# Reading a nanobody interface with ribosomal protein uS11

The target, bacterial small ribosomal subunit protein uS11: MSYKKKTKKQKRQIDSAIAHVKSTFNNTLVSITTEDGDVLLRSSSGALGFKGARKGTPFVASQIGTNLAKEMVAMGIKSLEVNLQGPGSGRDSIVRAFQSSGLNISTLRDVTPLPHNGCRAPKKRRV

The starting nanobody: DVQLVESGGGLVQPGGSLRLSCAASESISSFNYMAWYRQGPGEQRELVAVITRRDRTNYADSVKGRFTISRDNAKNMVYLLMSNLRPEDTAVYYCNRGLRDPWGQGTQVTVSS

Backbone model:
Amino acid sequence: MSYKKKTKKQKRQIDSAIAHVKSTFNNTLVSITTEDGDVLLRSSSGALGFKGARKGTPFVASQIGTNLAKEMVAMGIKSLEVNLQGPGSGRDSIVRAFQSSGLNISTLRDVTPLPHNGCRAPKKRRV
Amino acid sequence: DVQLVESGGGLVQPGGSLRLSCAASESISSFNYMAWYRQGPGEQRELVAVITRRDRTNYADSVKGRFTISRDNAKNMVYLLMSNLRPEDTAVYYCNRGLRDPWGQGTQVTVSS
Repeated sequence: MSYKKKTKKQKRQIDSAIAHVKSTFNNTLVSITTEDGDVLLRSSSGALGFKGARKGTPFVASQIGTNLAKEMVAMGIKSLEVNLQGPGSGRDSIVRAFQSSGLNISTLRDVTPLPHNGCRAPKKRRV
Repeated sequence: DVQLVESGGGLVQPGGSLRLSCAASESISSFNYMAWYRQGPGEQRELVAVITRRDRTNYADSVKGRFTISRDNAKNMVYLLMSNLRPEDTAVYYCNRGLRDPWGQGTQVTVSS
């Protein structure tokens, strides 16, 4: 690539990111993305080598969080928005791991889908 | 495993420039990011620069404005252009796709008058 190609677009720094934490009874899945949706990091209980469905514990979630936070800090990420989804017990452990690693949690939201209340009268369909 | 080969290091005077190269055995376009790290004598490995698949970059504060990370997906190469080198930049430089094994051998950069 030519080193002197004149581009006026400054490369955007990755100072902040969004953590998408999906917690189930048997697993914790995490992806780290930019605000544009570009995936930077992924991890899960299985990706770290933990085995057995019972490894959806707060301890395993803490290990996921610590490893991801280490990677995020190593990439220069400083600020993190966290979206939590699902009922699993490891959600708080991951958030604590992010905080204890020096990341600034700018937003913490529970984005678990609300039950769809579809009791409206449907429009009639004629066939 | 991914194999990584760093090159381009050498002995240079303060204020000088070097370009480091990193060849990977797998397509670098498939990784979420590539990074350069360095390890000085008796020190832990530290981040120098990051480039993502969509060309977002980040730099350690100690090298901002002096170092530039780039990549060439067609050649499957990642580069680190180092300018205005200082003695404290002396280290073995490594590229990788994260803090993961395996690592390459690294390339030595020595800045000495």

The site includes a target loop around Arg12 and Ile14, an acidic patch at Asp36 and Asp38, a strand carrying Leu40, and a helix bearing Lys70, Glu71, Ala74 and Met75. The binder's CDR2 meets the loop and acidic patch, while its CDR1 and CDR3 reach the helix. Numbering is sequential along each chain, not by an antibody scheme.

Nothing here is measured: all structures and binding effects are model predictions. Each mutant is built on and compared with the incumbent, the best design so far.

## The CDR2 and CDR1 contacts

Problem: Is V50I/D55R/T57E a predicted improvement or regression?

Solution: A regression. Binder Val50 lies against target Ile14 and Met75, Thr57 pairs backbones with target Arg12, and Asp55 has no steady partner. The mutant has no reliable pose, so crowding by Ile50 or repulsion of Arg55 by the basic loop remains conjecture.

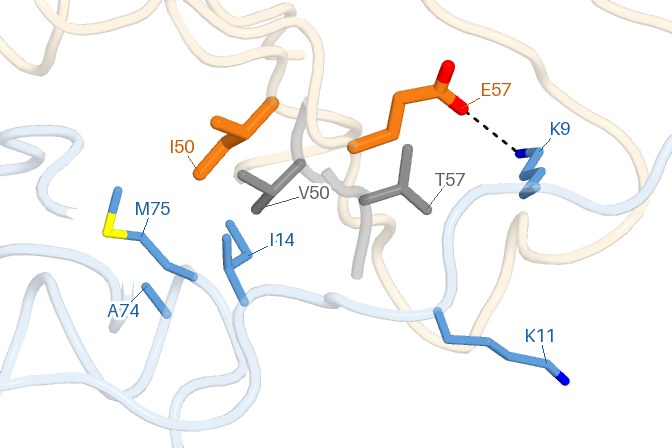
T57E and V50I near target Lys11, Ile14 and Met75, with old side chains gray, new ones orange and target residues blue. Here and below, any dashes link polar atoms that lie close in one sampled model; only those that persist from model to model count as bonds in the text.

Problem: Is predicted binding gained or reduced with N58W/G98M?

Solution: Reduced. Binder Asn58 touches target Ile14 and hydrogen-bonds to the Gly76 backbone, while Gly98 only grazes target Glu71. The mutant's placement is uncertain, but tryptophan may be too bulky to replace that small amide.

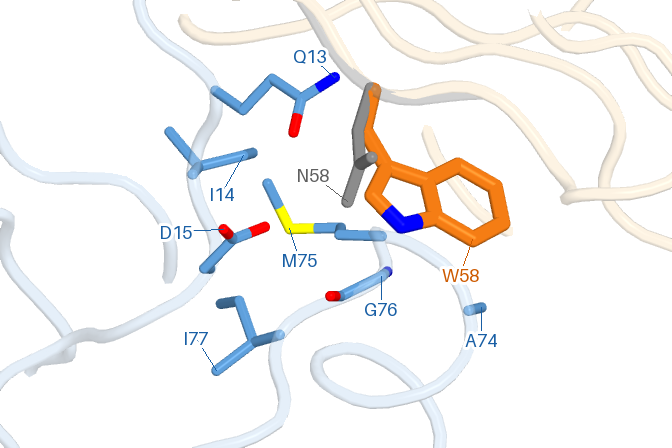
N58W overlaid on the earlier pose, near target Ile14, Met75 and Gly76.

Problem: What is the expected binding outcome of Y33F/R54D?

Solution: A reduction, with no dependable pose. Binder Tyr33 hydrogen-bonds to target Glu71 and rests on Met75; phenylalanine lacks the hydroxyl for that bond. Position 54, which touches target Asp38, turns negative. Either could hurt.

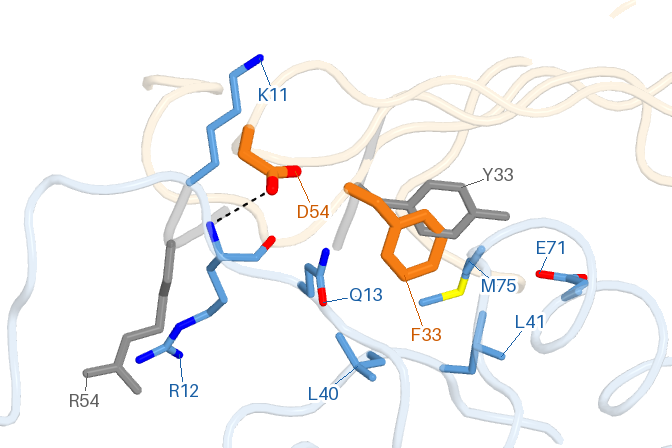
Y33F and R54D with target Arg12, Leu40, Glu71 and Met75.

Problem: Is modelled binding worse or better with Y33R/T52V?

Solution: Worse. Arginine could pair with target Glu71 but gives up the ring lying on Met75. Valine removes the hydroxyl from binder Thr52, which sits against target Ile14 and Leu40. Without a trustworthy pose, the cause stays open.

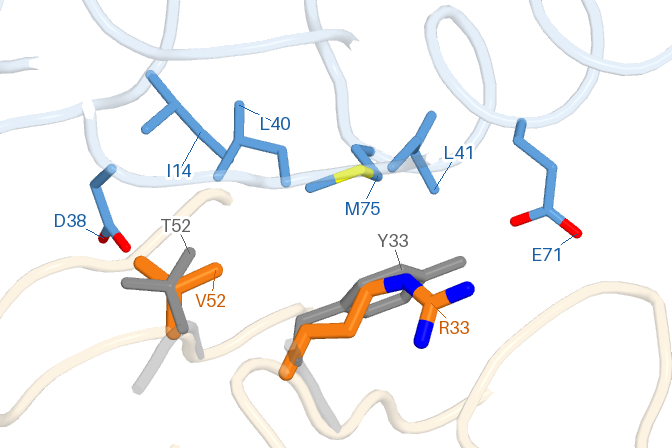
Y33R and T52V overlaid on the earlier pose, near target Ile14, Leu40, Glu71 and Met75.

Problem: Would R56K/N58W leave predicted binding unaffected?

Solution: No, it drops, and docking becomes uncertain. Binder Arg56 forms a salt bridge with target Asp36 and lies along Arg12, Ile14 and Thr34. Lysine keeps the charge but lacks the flat guanidinium group. Trp58 appears in a second losing mutant, again unisolated.

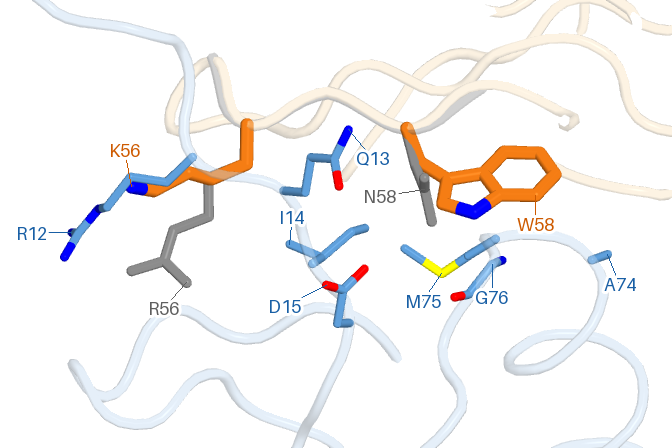
R56K and N58W overlaid on the earlier pose, near target Arg12, Ile14 and Gly76.

## CDR3 and the target helix

Problem: Is N32K/L99S an improvement or a regression in predicted binding?

Solution: A regression. Binder Asn32 hydrogen-bonds to the backbone of target Leu40, and Leu99 covers target Lys70 and Ala74. No convincing pose emerges, though serine plausibly offers the helix too little nonpolar surface.

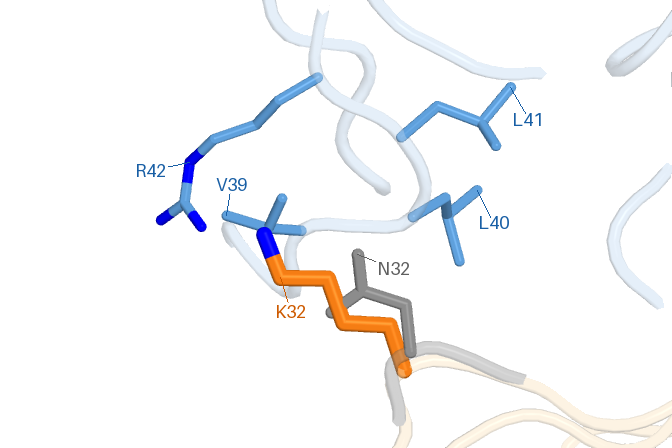
N32K overlaid on the earlier pose, beside target Leu40, Leu41 and Arg42.

Problem: Does R54K/L99V/D101A gain or lose modelled binding?

Solution: It gains, and becomes the incumbent. Binder Lys54 adds a salt bridge with target Asp38, as does Arg56. Val99 trades contact with target Ala74 for Glu71, to which its backbone hydrogen-bonds. Framework Tyr37 now bonds to the target's Ala74 backbone, although Asn32 loses its hydrogen bond. Position 101 has no steady contact either way. The shorter valine may let the binder settle closer, but no mutation earns sole credit.

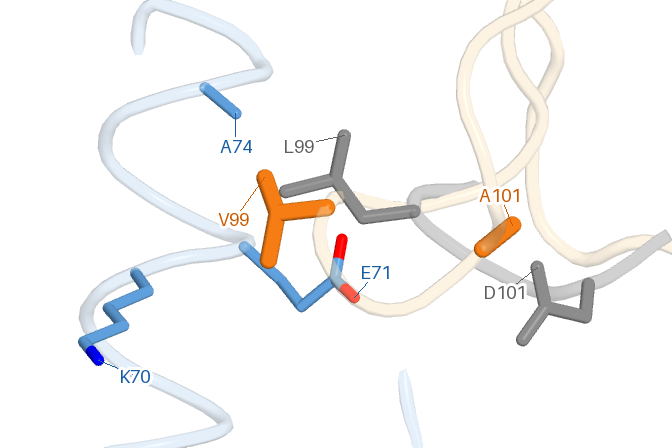
L99V and D101A with target Lys70, Glu71 and Ala74.

Problem: What is the predicted outcome of K54Y/T57W/R100W?

Solution: A reduction. Binder Trp57 pairs backbones with target Arg12 and Ile14, where Thr57 now only skims, and Trp100 reaches target Leu48 and Asn67. Binder Arg56 gains a salt bridge to target Glu35. However, both bridges to target Asp38 disappear, along with the binder's Tyr37 bond and Val99's contact with target Lys70. These losses apparently outweigh the additions.

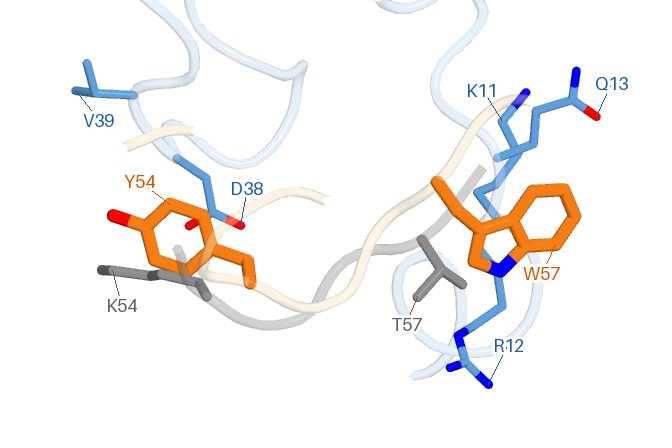
T57W and K54Y with target Arg12, Gln13 and Asp38.

Problem: Is expected binding worse or better with Y59S/V99A?

Solution: Far worse, with no settled pose. Binder Tyr59 merely brushes target Gln13, whereas Val99 rests on target Lys70 and Glu71. Alanine may be too small there, though Tyr59 could also support CDR2.

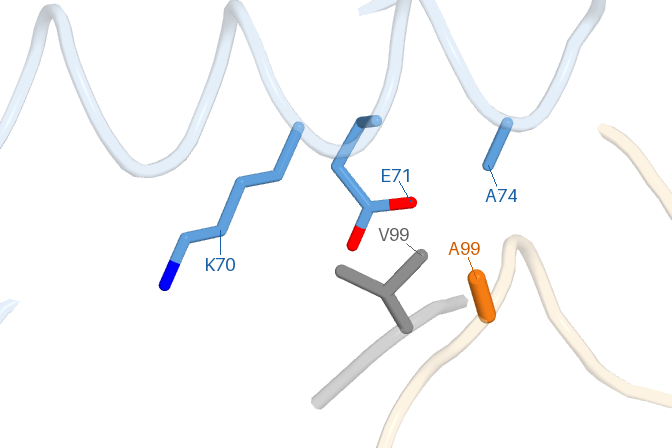
V99A overlaid on the earlier pose, near target Lys70, Glu71 and Ala74.

Problem: Is it true that T52N/V99R leaves predicted binding unchanged?

Solution: No, it falls. Binder Arg99 swaps valine's packing and backbone bond for a salt bridge with target Glu71. Position 52 leaves target Leu40 and scarcely reaches Ile14. The binder adopts a different pose, so the new charge pair is no simple addition to the old interface.

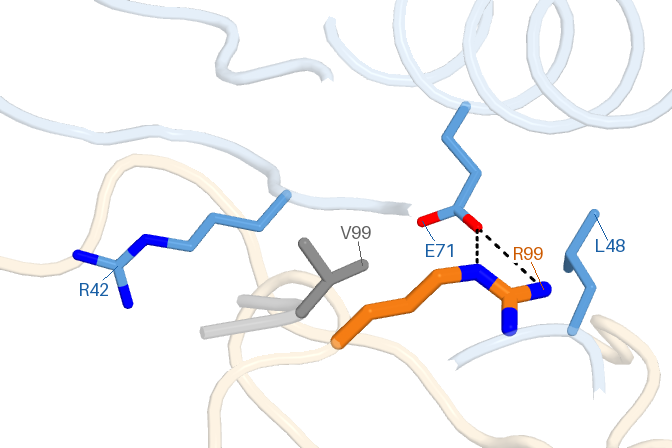
V99R near target Arg42, Leu48 and Glu71, with the old binder overlaid on the new pose.

## The Arg12 loop and the CDR3 edge

Problem: Is T57D/R100L a modelled improvement or regression?

Solution: A large regression. Binder Thr57 skims the target loop from Lys11 to Ile14, and Arg100 lightly touches target Leu48, Asn67 and Glu71. The mutant has no reliable pose, and these faint contacts do not explain the loss.

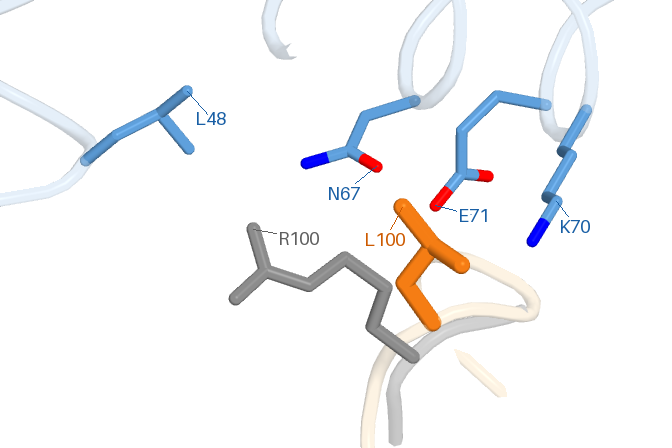
R100L with target Leu48, Asn67, Lys70 and Glu71.

Problem: Is predicted binding gained or reduced with T57W/R100G?

Solution: Gained, making this the incumbent. Binder Trp57 again pairs backbones with target Arg12 and Ile14 and lies against Arg12 and Gln13. Gly100 has no steady contact, and Lys54 loses its bridge to target Asp38. The large ring may steady the backbone pairing, which suggests that K54Y or R100W caused the earlier Trp57 mutant's loss.

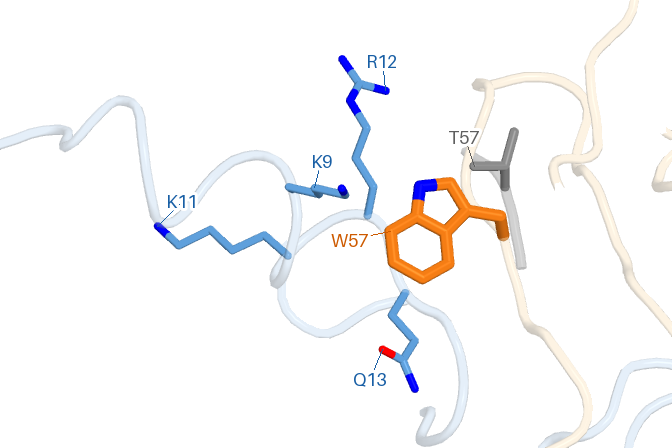
T57W beside target Lys11, Arg12 and Gln13.

Problem: What is the computed binding outcome of V50F/T52W/W57Y?

Solution: A large reduction, with the pose unresolved. Binder Val50 and Thr52 fit against target Met75 and Leu40 respectively, where aromatic rings may lack room. Tyrosine at 57 also offers the target loop a smaller ring.

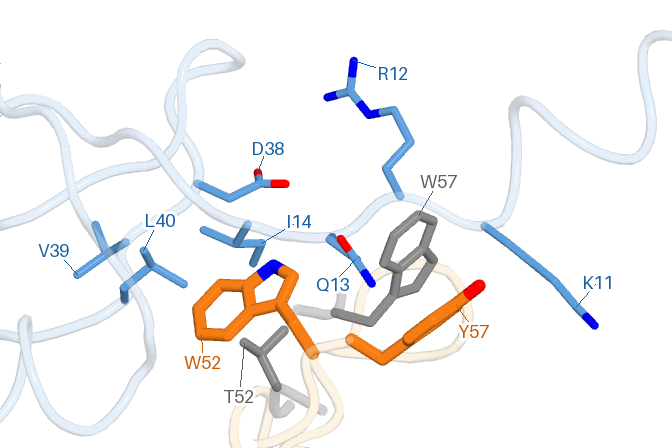
W57Y and T52W with target Arg12, Gln13, Ile14 and Leu40.

Problem: Is modelled binding worse or better with Y33W/N58G/G98F?

Solution: Much worse. Binder Trp33 keeps the bond to target Glu71 and contact with Met75, adding Ala74, while Phe98 grazes Glu71 just as glycine does. Gly58, however, loses asparagine's hydrogen bonds to the backbone of target Ile14, Met75 and Gly76. Losing this link between loop and helix is the likeliest cause.

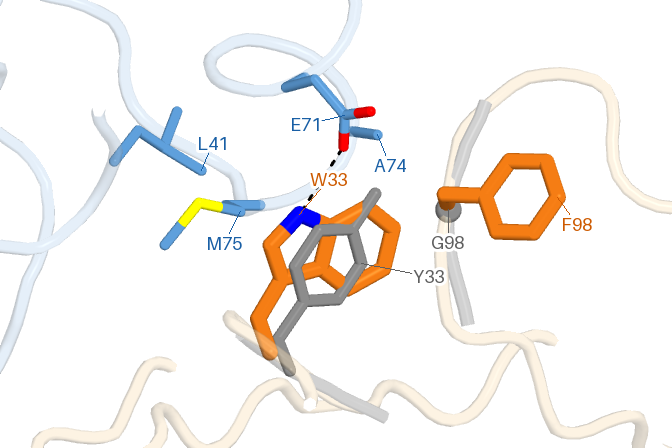
Y33W and G98F with target Glu71, Ala74 and Met75.

Problem: Would T52G/W57M leave expected binding unaffected?

Solution: No, it drops sharply, and no credible pose remains. Glycine removes the binder side chain touching target Leu40, and flexible methionine replaces the broad ring against target Arg12 and Gln13. Both plausibly loosen CDR2.

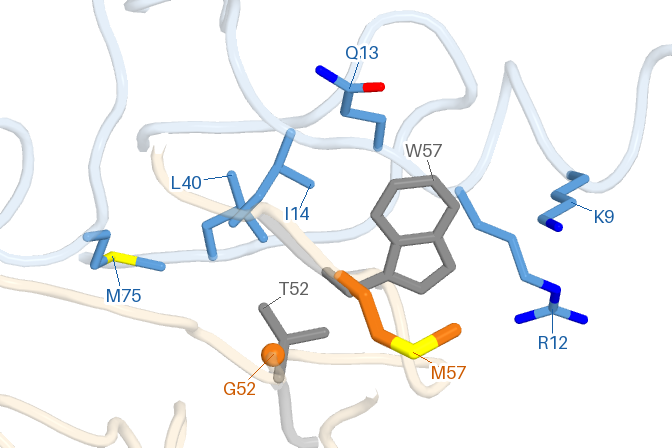
W57M and T52G overlaid on the earlier pose, near target Arg12, Gln13 and Leu40.

## CDR1 and its surroundings

Problem: Is M34I/G100R a predicted improvement or regression?

Solution: An improvement, and the new incumbent. Binder position 34 has no steady target contact before or after, and the restored Arg100 only brushes target Glu71. Contacts do not explain the gain; better internal packing or long-range attraction might.

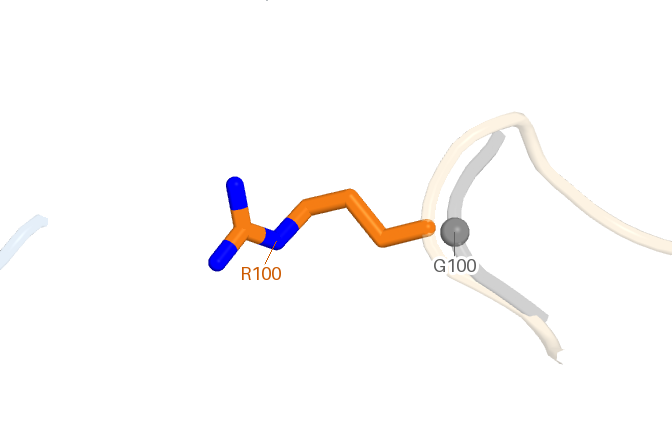
G100R, with no target residue close enough to draw.

Problem: Does Y33K/T52S gain or lose predicted binding?

Solution: It loses heavily. Binder Lys33 forms a salt bridge with target Glu71 and still touches Met75, Ser52 trades target Leu40 for a hydrogen bond to Asp38, and framework Leu47 gains contact with Met75. Yet binder Asn32, Arg56 and Val99 lose their links to target Leu41, Asp38 and Lys70 respectively. The new polar pairs seem a poor exchange for the previous fit.

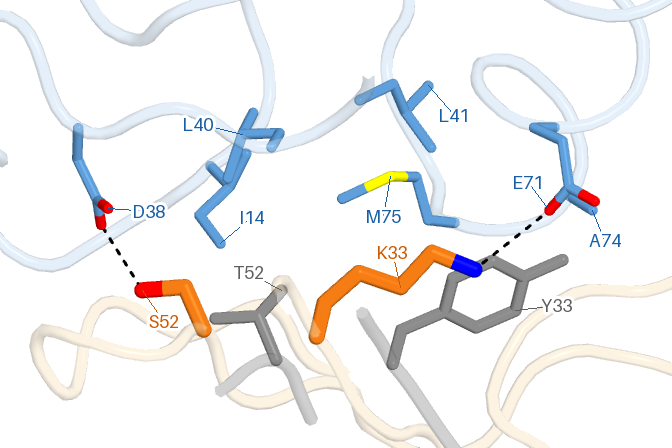
Y33K and T52S with target Asp38, Leu40, Glu71 and Met75.

## What the target wants

The best design carries M34I/R54K/T57W/L99V/D101A. It has a confidently modelled interface and is predicted to bind far better than the start.

Its sequence: DVQLVESGGGLVQPGGSLRLSCAASESISSFNYIAWYRQGPGEQRELVAVITRKDRWNYADSVKGRFTISRDNAKNMVYLLMSNLRPEDTAVYYCNRGVRAPWGQGTQVTVSS

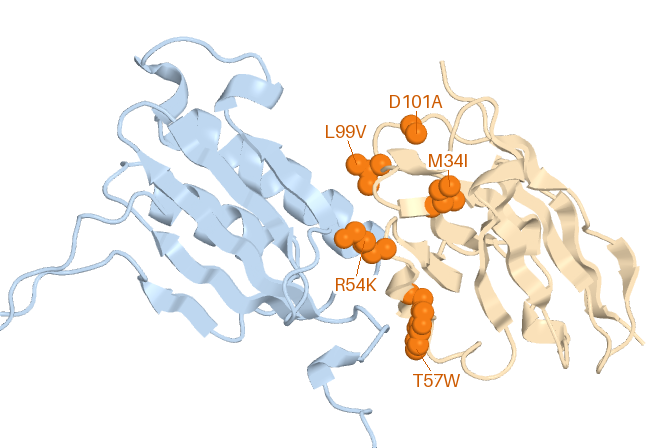
The final complex, with the target pale blue, the binder pale orange and side chains that differ from the start as orange spheres.

Along the target's Arg12 loop, the predictions favor backbone pairing with a broad tryptophan at binder position 57, and Asn58 hydrogen-bonding to the target's Ile14 and Gly76 backbone. Opposite target Asp36 and Asp38, they favor positive charge: binder Arg56 supplies the salt bridges, with Lys54 alongside.

At the helix, they favor binder Tyr33, which combines a ring against target Met75 with a hydrogen bond to Glu71, and framework Tyr37 bonding to the target's Ala74 backbone. Compact, branched side chains suit binder positions 50, 52 and 99, against target Met75, Leu40 and Lys70 respectively.

These preferences are inferred from combined mutations. They argue against acidic residues at binder positions 54 and 57, bulky rings at 50, 52 and 58, very small side chains at 52, 58 and 99, and giving up packing at 33 or 99 for a salt bridge to target Glu71.